# Tuning a minibinder against Alba

The target is the archaeal DNA/RNA-binding protein Alba.

Target sequence: MVQAAPSEEKGFQERRPERTSPPNHIYVGKKPVMSYAMSALIQLTQSDEIVVKARGMAISRAVDVAEIVSKRLGNNAFTVKDIKIDTELVGAGEEARNVSTIEIVVGKK

Starting minibinder: DEDDEELRRLLAELVRIKYESVKKNHVEEVGIIVNALIFIVRVLPDIVDDEFFKKVRLLLKALKKSGNPEFKKLRKKLIKALEEVEDDQ

Every structure and binding change described here is a computed prediction, not a measurement.

## 1. Glu6Tyr

Binder Glu6, in helix 1, forms a salt bridge with Lys31 in a target loop. Is Glu6Tyr predicted to bind at least as well as the parent sequence, our best design so far?

Result: No, it falls far short. The mutant has no reliable pose. Tyrosine removes the charge and adds bulk, but which change matters is unclear.

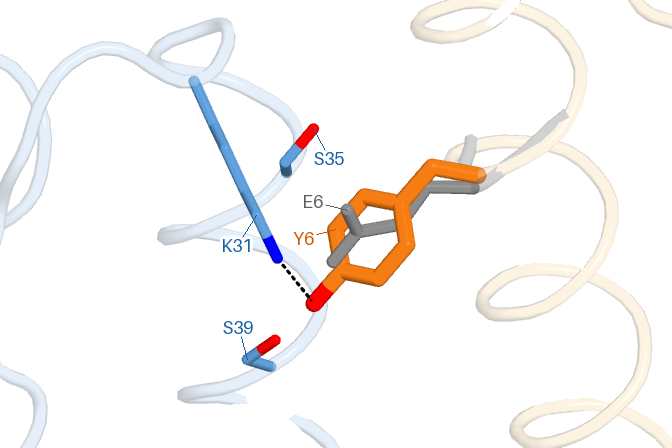
Glu6Tyr near target Lys31, Ser35 and Ser39, with the old side chain gray, the new one orange and target residues blue. Dashes in these pictures mark polar contacts in a single prediction; the description keeps to bonds found in a majority of the models.

## 2. Leu14Val

Binder Leu14, in helix 1, rests against Met38, Leu41 and Ile42 on a target helix. How should Leu14Val rank against the parent sequence?

Result: Far below it in predicted binding. No convincing complex emerges. Valine is shorter and less suited to helices, so it probably underfills this hydrophobic patch.

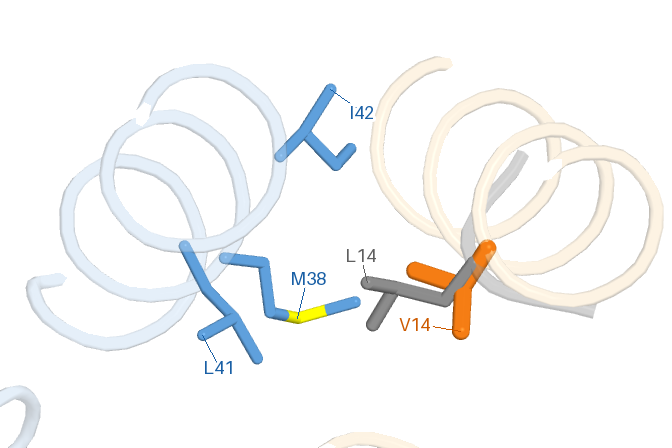
Leu14Val laid onto the parent's pose, with target Met38, Leu41 and Ile42.

## 3. Leu14Trp

Does tryptophan in place of the same leucine, facing target Met38, Leu41 and Ile42, improve or worsen predicted binding?

Result: It worsens it greatly. The binder's placement is again uncertain. With both smaller and larger side chains losing, the patch seems to select for shape as well as hydrophobicity.

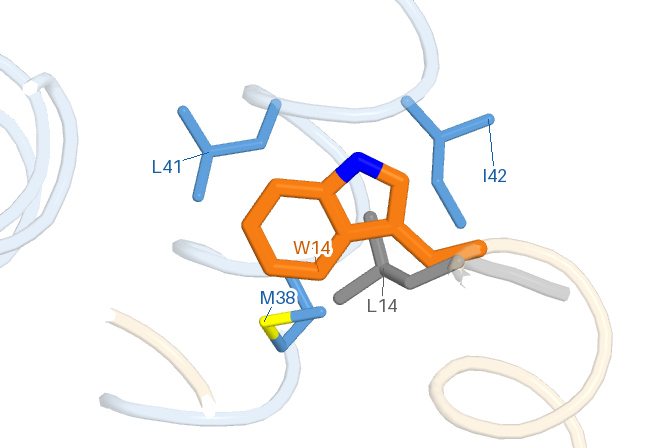
Leu14Trp beside target Met38, Leu41 and Ile42.

## 4. Leu11Val and Ile40Phe

Binder Leu11, in helix 1, only grazes target Met38, while Ile40, in helix 2, lies against target Met38 and Leu73. Is replacing them with valine and phenylalanine expected to compromise binding?

Result: Yes, severely. No trustworthy pose remains. The ring may crowd a snug site, though the valine could also be responsible.

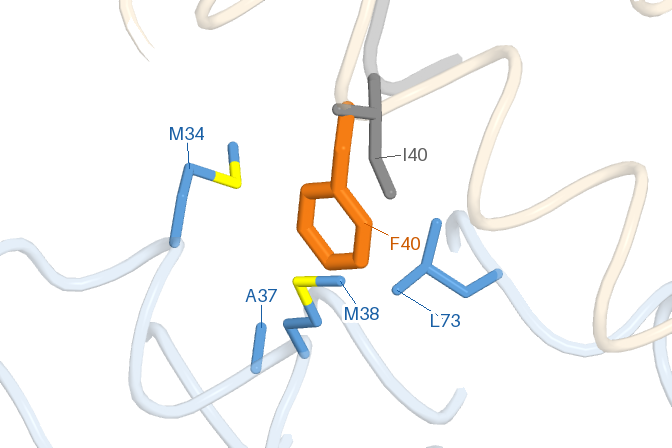
Ile40Phe with target Met34, Ala37, Met38 and Leu73.

## 5. Glu29Ala and Phe39Trp

In binder helix 2, Glu29 touches target Thr45, and Phe39 covers target Met34, Arg72 and Leu73. What do Glu29Ala and Phe39Trp do to complex formation?

Result: It is predicted to be disfavoured. Ala29 loses steady contact, while Trp39 keeps the old partners and adds target Ile68. Touching more residues does not guarantee a better fit, although neither replacement can be singled out.

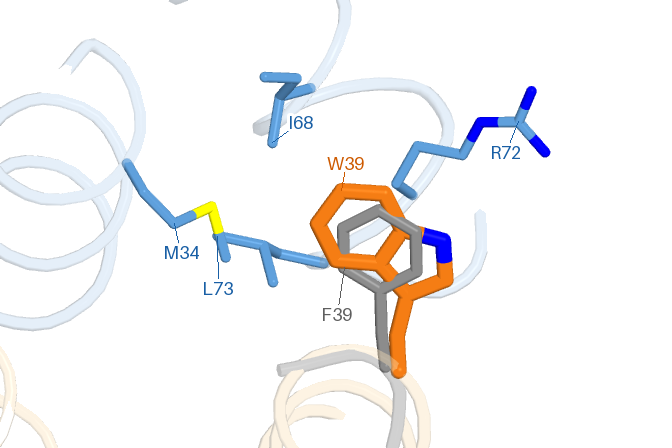
Phe39Trp with target Met34, Ile68, Arg72 and Leu73.

## 6. Leu7Asn

Binder Leu7, in helix 1, packs against target Met34, Ser35 and Met38. Does Leu7Asn at least match the parent sequence?

Result: No, it is predicted to fall short. Asn7 hydrogen-bonds to Ser35 and still meets Met38, but loses Met34. The new bond apparently does not make up for such a short side chain, which is also a poor helix former.

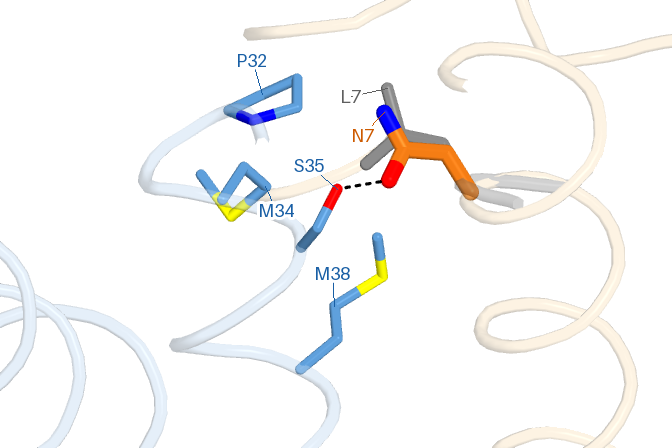
Leu7Asn near target Pro32, Met34, Ser35 and Met38.

## 7. Glu6Gln

Glutamine has nearly the shape of binder Glu6, which pairs with target Lys31, but no charge. Where should Glu6Gln rank?

Result: Far below the parent sequence in predicted binding. It has no dependable pose. The charge may help in this parent, though without a pose the cause remains open.

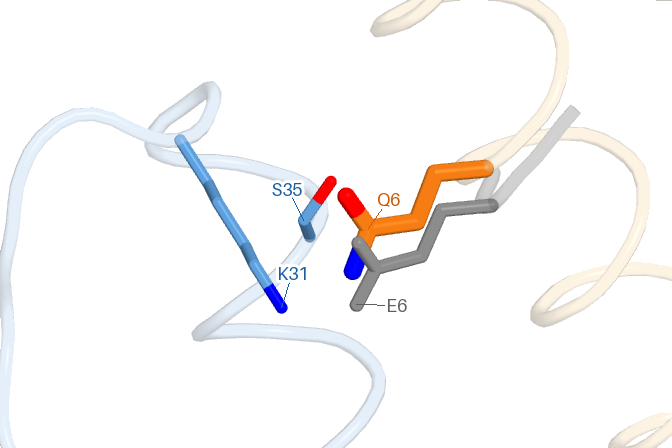
Glu6Gln beside target Lys31 and Ser35.

## 8. Asn35Gln

Binder Asn35, in helix 2, hydrogen-bonds to Asn75 in a target loop. Does Asn35Gln help or hurt predicted binding?

Result: It hurts badly. The complex cannot be placed with confidence. One extra methylene may push the amide out of position, since hydrogen bonds depend on distance and angle.

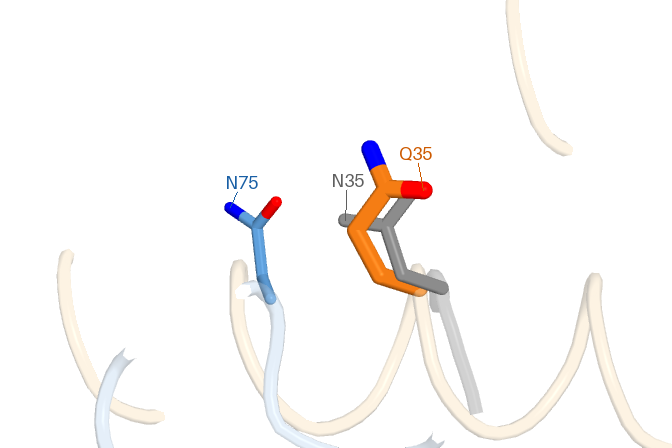
Asn35Gln next to target Asn75.

## 9. Leu10Tyr and Asn35Ser

Binder Leu10, in helix 1, sits on target Ser35 and Met38, and binder Asn35 bonds to target Asn75. Are Leu10Tyr and Asn35Ser together expected to compromise binding?

Result: Yes, heavily. No reliable pose is found. Tyrosine may be too bulky, serine too short, or both.

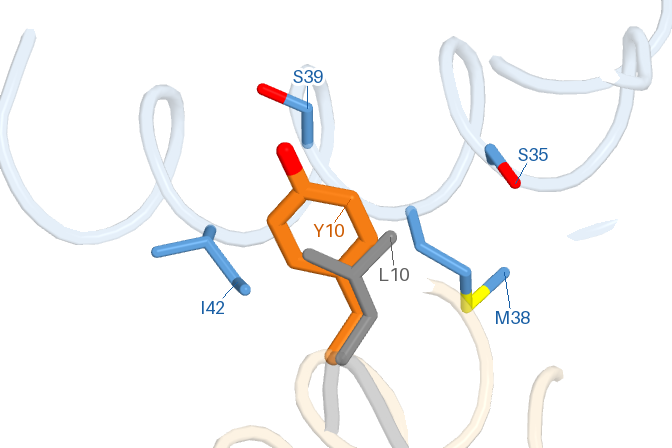
Leu10Tyr with target Ser35, Met38, Ser39 and Ile42.

## 10. Ala36Leu and Leu44Gln

Binder Ala36, in helix 2, touches target Leu73, and Leu44, in the following loop, touches target Met34. How do Ala36Leu and Leu44Gln affect complex formation?

Result: It is predicted to be strongly disfavoured. The binder has no well-defined placement. Leucine may not fit where alanine does, or glutamine may spoil a hydrophobic contact.

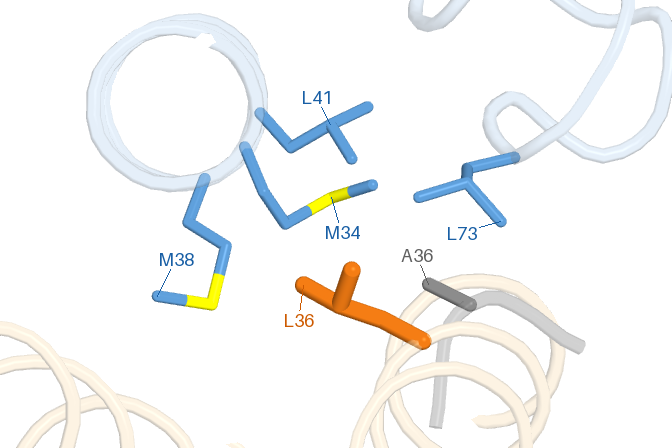
Ala36Leu among target Met34, Met38, Leu41 and Leu73.

## 11. Leu7Gln

We return to binder Leu7 and its contacts with target Met34, Ser35 and Met38. Is Leu7Gln at least as good as the parent sequence?

Result: Yes, it is predicted to surpass it, and becomes the new parent. Gln7 hydrogen-bonds to Ser35 and packs on Met38, while binder Leu10 gains target Ile42. Asparagine has the same partners here, so glutamine's advantage may be its longer reach and greater helix propensity.

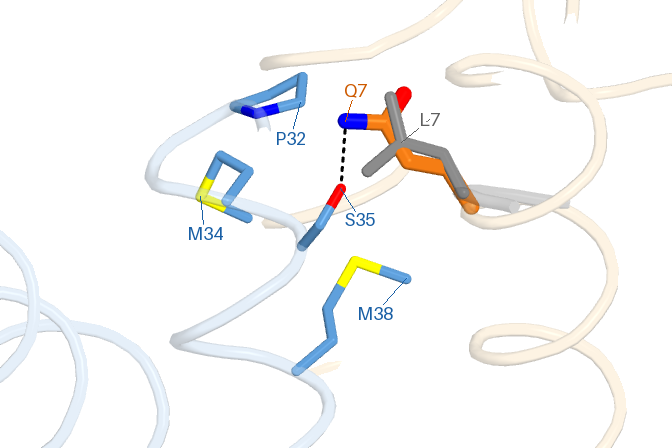
Leu7Gln near target Pro32, Met34, Ser35 and Met38.

## 12. Gly31Ala and Ile33Leu

In binder helix 2, Gly31 just brushes target Asn75, and Ile33 just brushes target Thr45. How does a mutant with Gly31Ala and Ile33Leu rank?

Result: Above the parent sequence in predicted binding, so both replacements carry forward. Ala31 still hardly meets Asn75, but Leu33 packs against target Leu41. Alanine may steady the helix while leucine extends the hydrophobic contact; their shares cannot be separated.

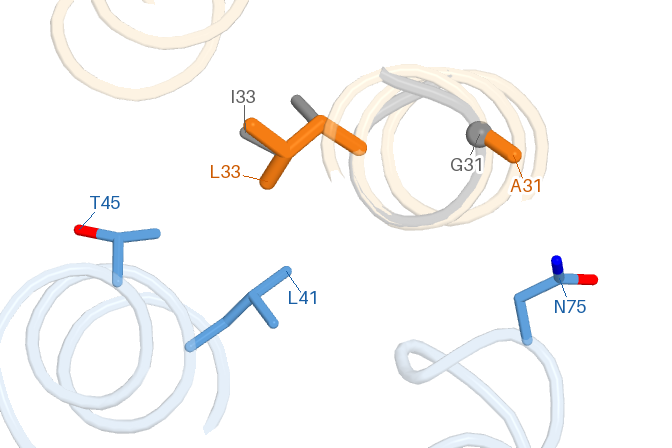
Ile33Leu and Gly31Ala with target Leu41, Thr45 and Asn75.

## 13. Leu14Pro and Glu29Ser

Binder Leu14 rests on target Met38, Leu41 and Ile42, while Glu29 has no steady contact in this parent. Do Leu14Pro and Glu29Ser improve or worsen predicted binding?

Result: They worsen it greatly. The pose changes, with Pro14 losing steady contact and Ser29 touching target Thr45. Proline disrupts helices and is the likelier cause, though it is not tested alone.

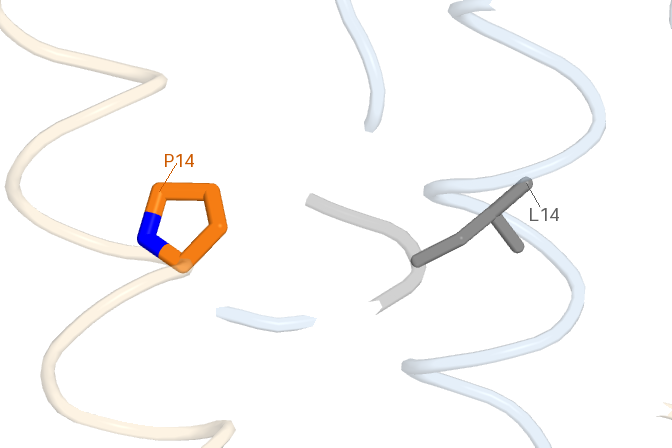
Leu14Pro, with the old binder laid onto the new pose and no target residue close enough to draw.

## 14. Ala36Ser

Serine adds a hydroxyl to binder Ala36, which touches target Leu73. Is Ala36Ser expected to compromise binding?

Result: No, binding looks about the same, and the parent keeps alanine. Ser36 retains Leu73 and hydrogen-bonds to the backbone of target Gly74. That bond may only repay the cost of taking a hydroxyl out of water.

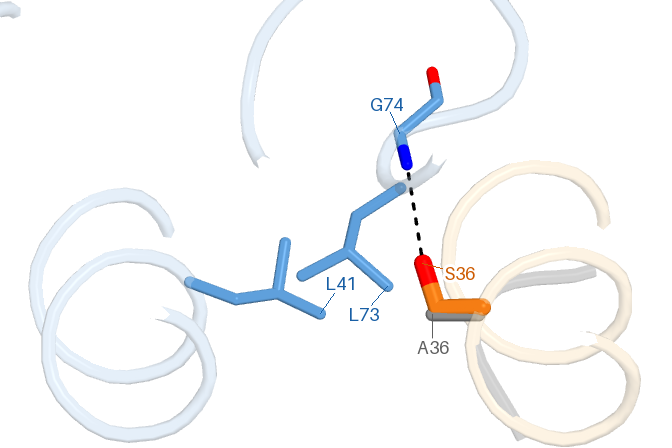
Ala36Ser with target Leu41, Leu73 and Gly74.

## 15. Leu10Phe and Ile32Thr

Binder Leu10 now contacts target Ser35, Met38 and Ile42, and Ile32, in helix 2, contacts target Gly74, Ala77 and Phe78. What happens to complex formation with Leu10Phe and Ile32Thr?

Result: It is predicted to be strongly disfavoured. No credible pose survives. This is another aromatic ring at binder position 10, but the smaller, more polar threonine could equally be the problem.

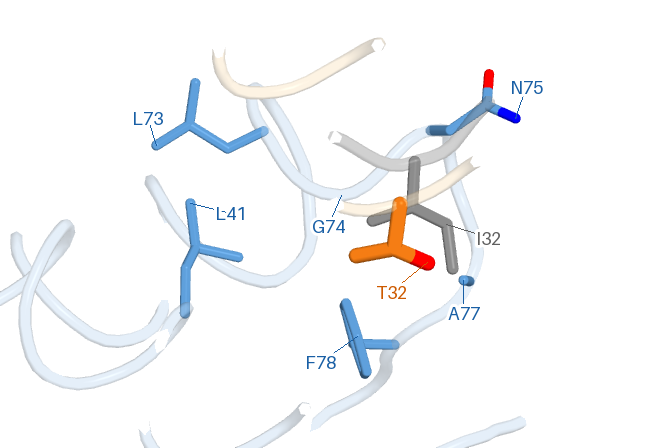
Ile32Thr with target Leu41, Leu73, Gly74, Asn75, Ala77 and Phe78.

## 16. Phe53Tyr

Binder Phe53, in helix 3, makes no lasting contact with the target. Does Phe53Tyr hold up against the parent sequence?

Result: Yes, it is predicted roughly to match it, and the parent is unchanged. Tyr53 also stays off the interface, which probably explains why its hydroxyl matters little.

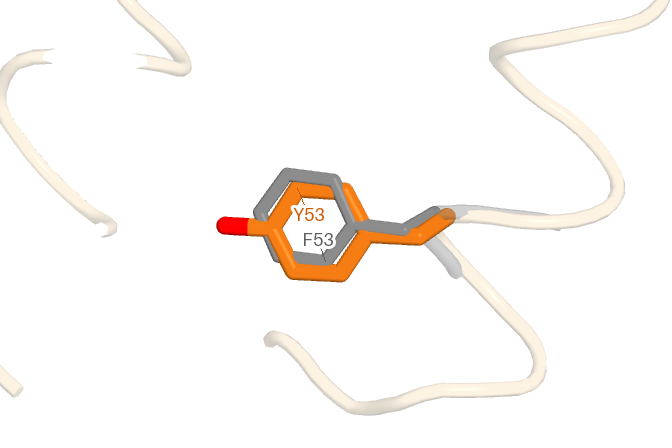
Phe53Tyr, with no target residue near enough to show.

## 17. Ile40Val

Binder Ile40 lies against target Met38 and Leu73. Where does Ile40Val rank?

Result: Below the parent sequence in predicted binding. Val40 keeps Met38 and picks up target Met34, but loses Leu73. Isoleucine's extra carbon seems to help it span the two target helices.

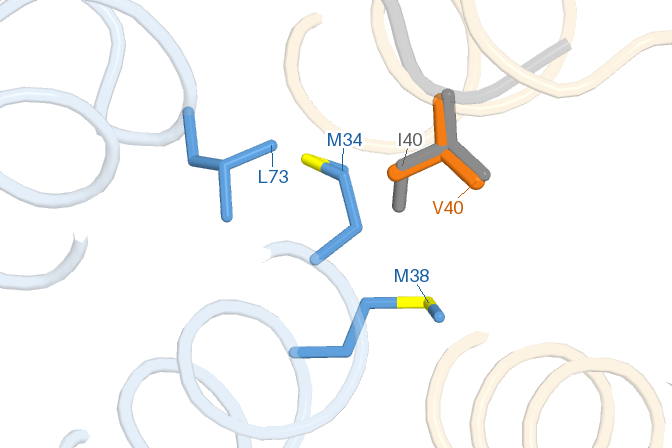
Ile40Val with target Met34, Met38 and Leu73.

## 18. Lys18Ala

Binder Lys18, in helix 1, has no steady target partner. Does Lys18Ala improve or worsen predicted binding?

Result: It improves it greatly, and the mutant becomes the parent sequence. Ala18 has no steady partner either, but binder Glu28 gains a salt bridge to target Lys108. Removing a positive charge may suit this lysine-rich target, or alanine may settle the helices. Contacts at the replaced position do not explain the gain.

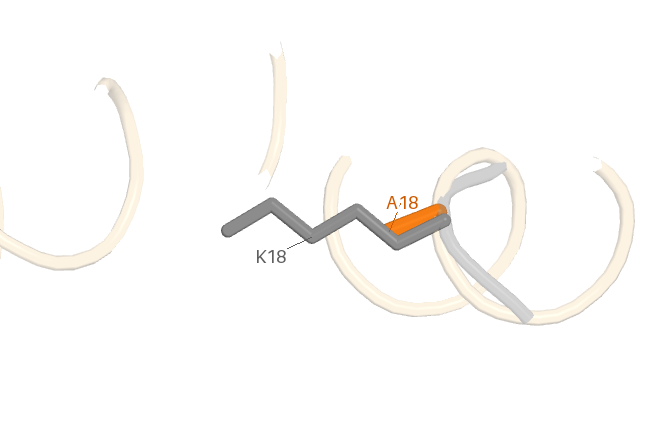
Lys18Ala, with no target residue within drawing range.

## 19. Glu6Lys and Glu29Val

Binder Glu6 pairs with target Lys31, and binder Glu29 touches target Thr45 in this parent. Are Glu6Lys and Glu29Val expected to compromise binding?

Result: No, binding looks about the same, and the parent stays. Lys6 puts a like charge near Lys31, and Val29 has no steady contact. The contacts do not explain this tolerance, given the earlier losses at position 6. The improved parent may depend less on that salt bridge, or valine may compensate.

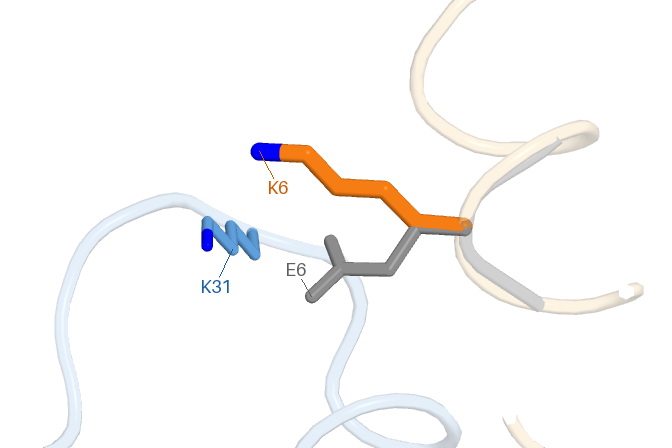
Glu6Lys beside target Lys31.

## What Alba wants from a binder

The best design is the parent from mutant 18, carrying Leu7Gln, Lys18Ala, Gly31Ala and Ile33Leu. It has a confidently modelled interface and is predicted to bind far better than the start.

Final sequence: DEDDEEQRRLLAELVRIAYESVKKNHVEEVAILVNALIFIVRVLPDIVDDEFFKKVRLLLKALKKSGNPEFKKLRKKLIKALEEVEDDQ

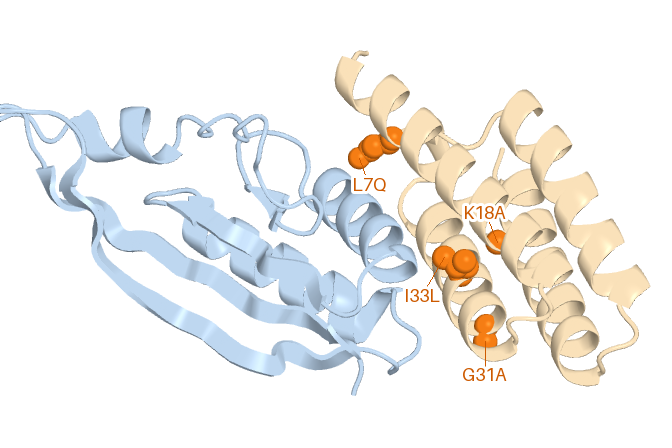
The final complex, with the target pale blue, the binder pale orange and side chains that differ from the start as orange spheres.

The predictions favour medium-sized aliphatic side chains against the target's hydrophobic helices. Binder Leu10, Leu14, Ile17 and Leu33 cover the patch formed by target Met38, Leu41 and Ile42. Binder Phe39, Ile40, Val43 and Leu44 gather around target Met34 and Leu73, and binder Ile32 reaches target Phe78. Leucine at binder position 14 and isoleucine at 40 have the clearest support, while 36 accepts a small alanine or serine.

At the edges, the predictions favour binder Gln7 facing target Ser35 and binder Asn35 facing target Asn75, although the latter pair only packs in the final model. Binder Glu6 and Glu28 pair with target Lys31 and Lys108, though Glu6 appears dispensable in the last double mutant. Just off the interface, alanine is favoured over lysine at binder position 18.

The changes to avoid, by these predictions, are resizing binder Leu14, shortening Ile40, lengthening Asn35, placing asparagine at 7, and placing tyrosine or glutamine at 6, at least in the starting design. Larger rings at 10, 39 and 40, leucine at 36, polar residues at 32 and 44, and proline at 14 also look risky, but each is seen only alongside another replacement.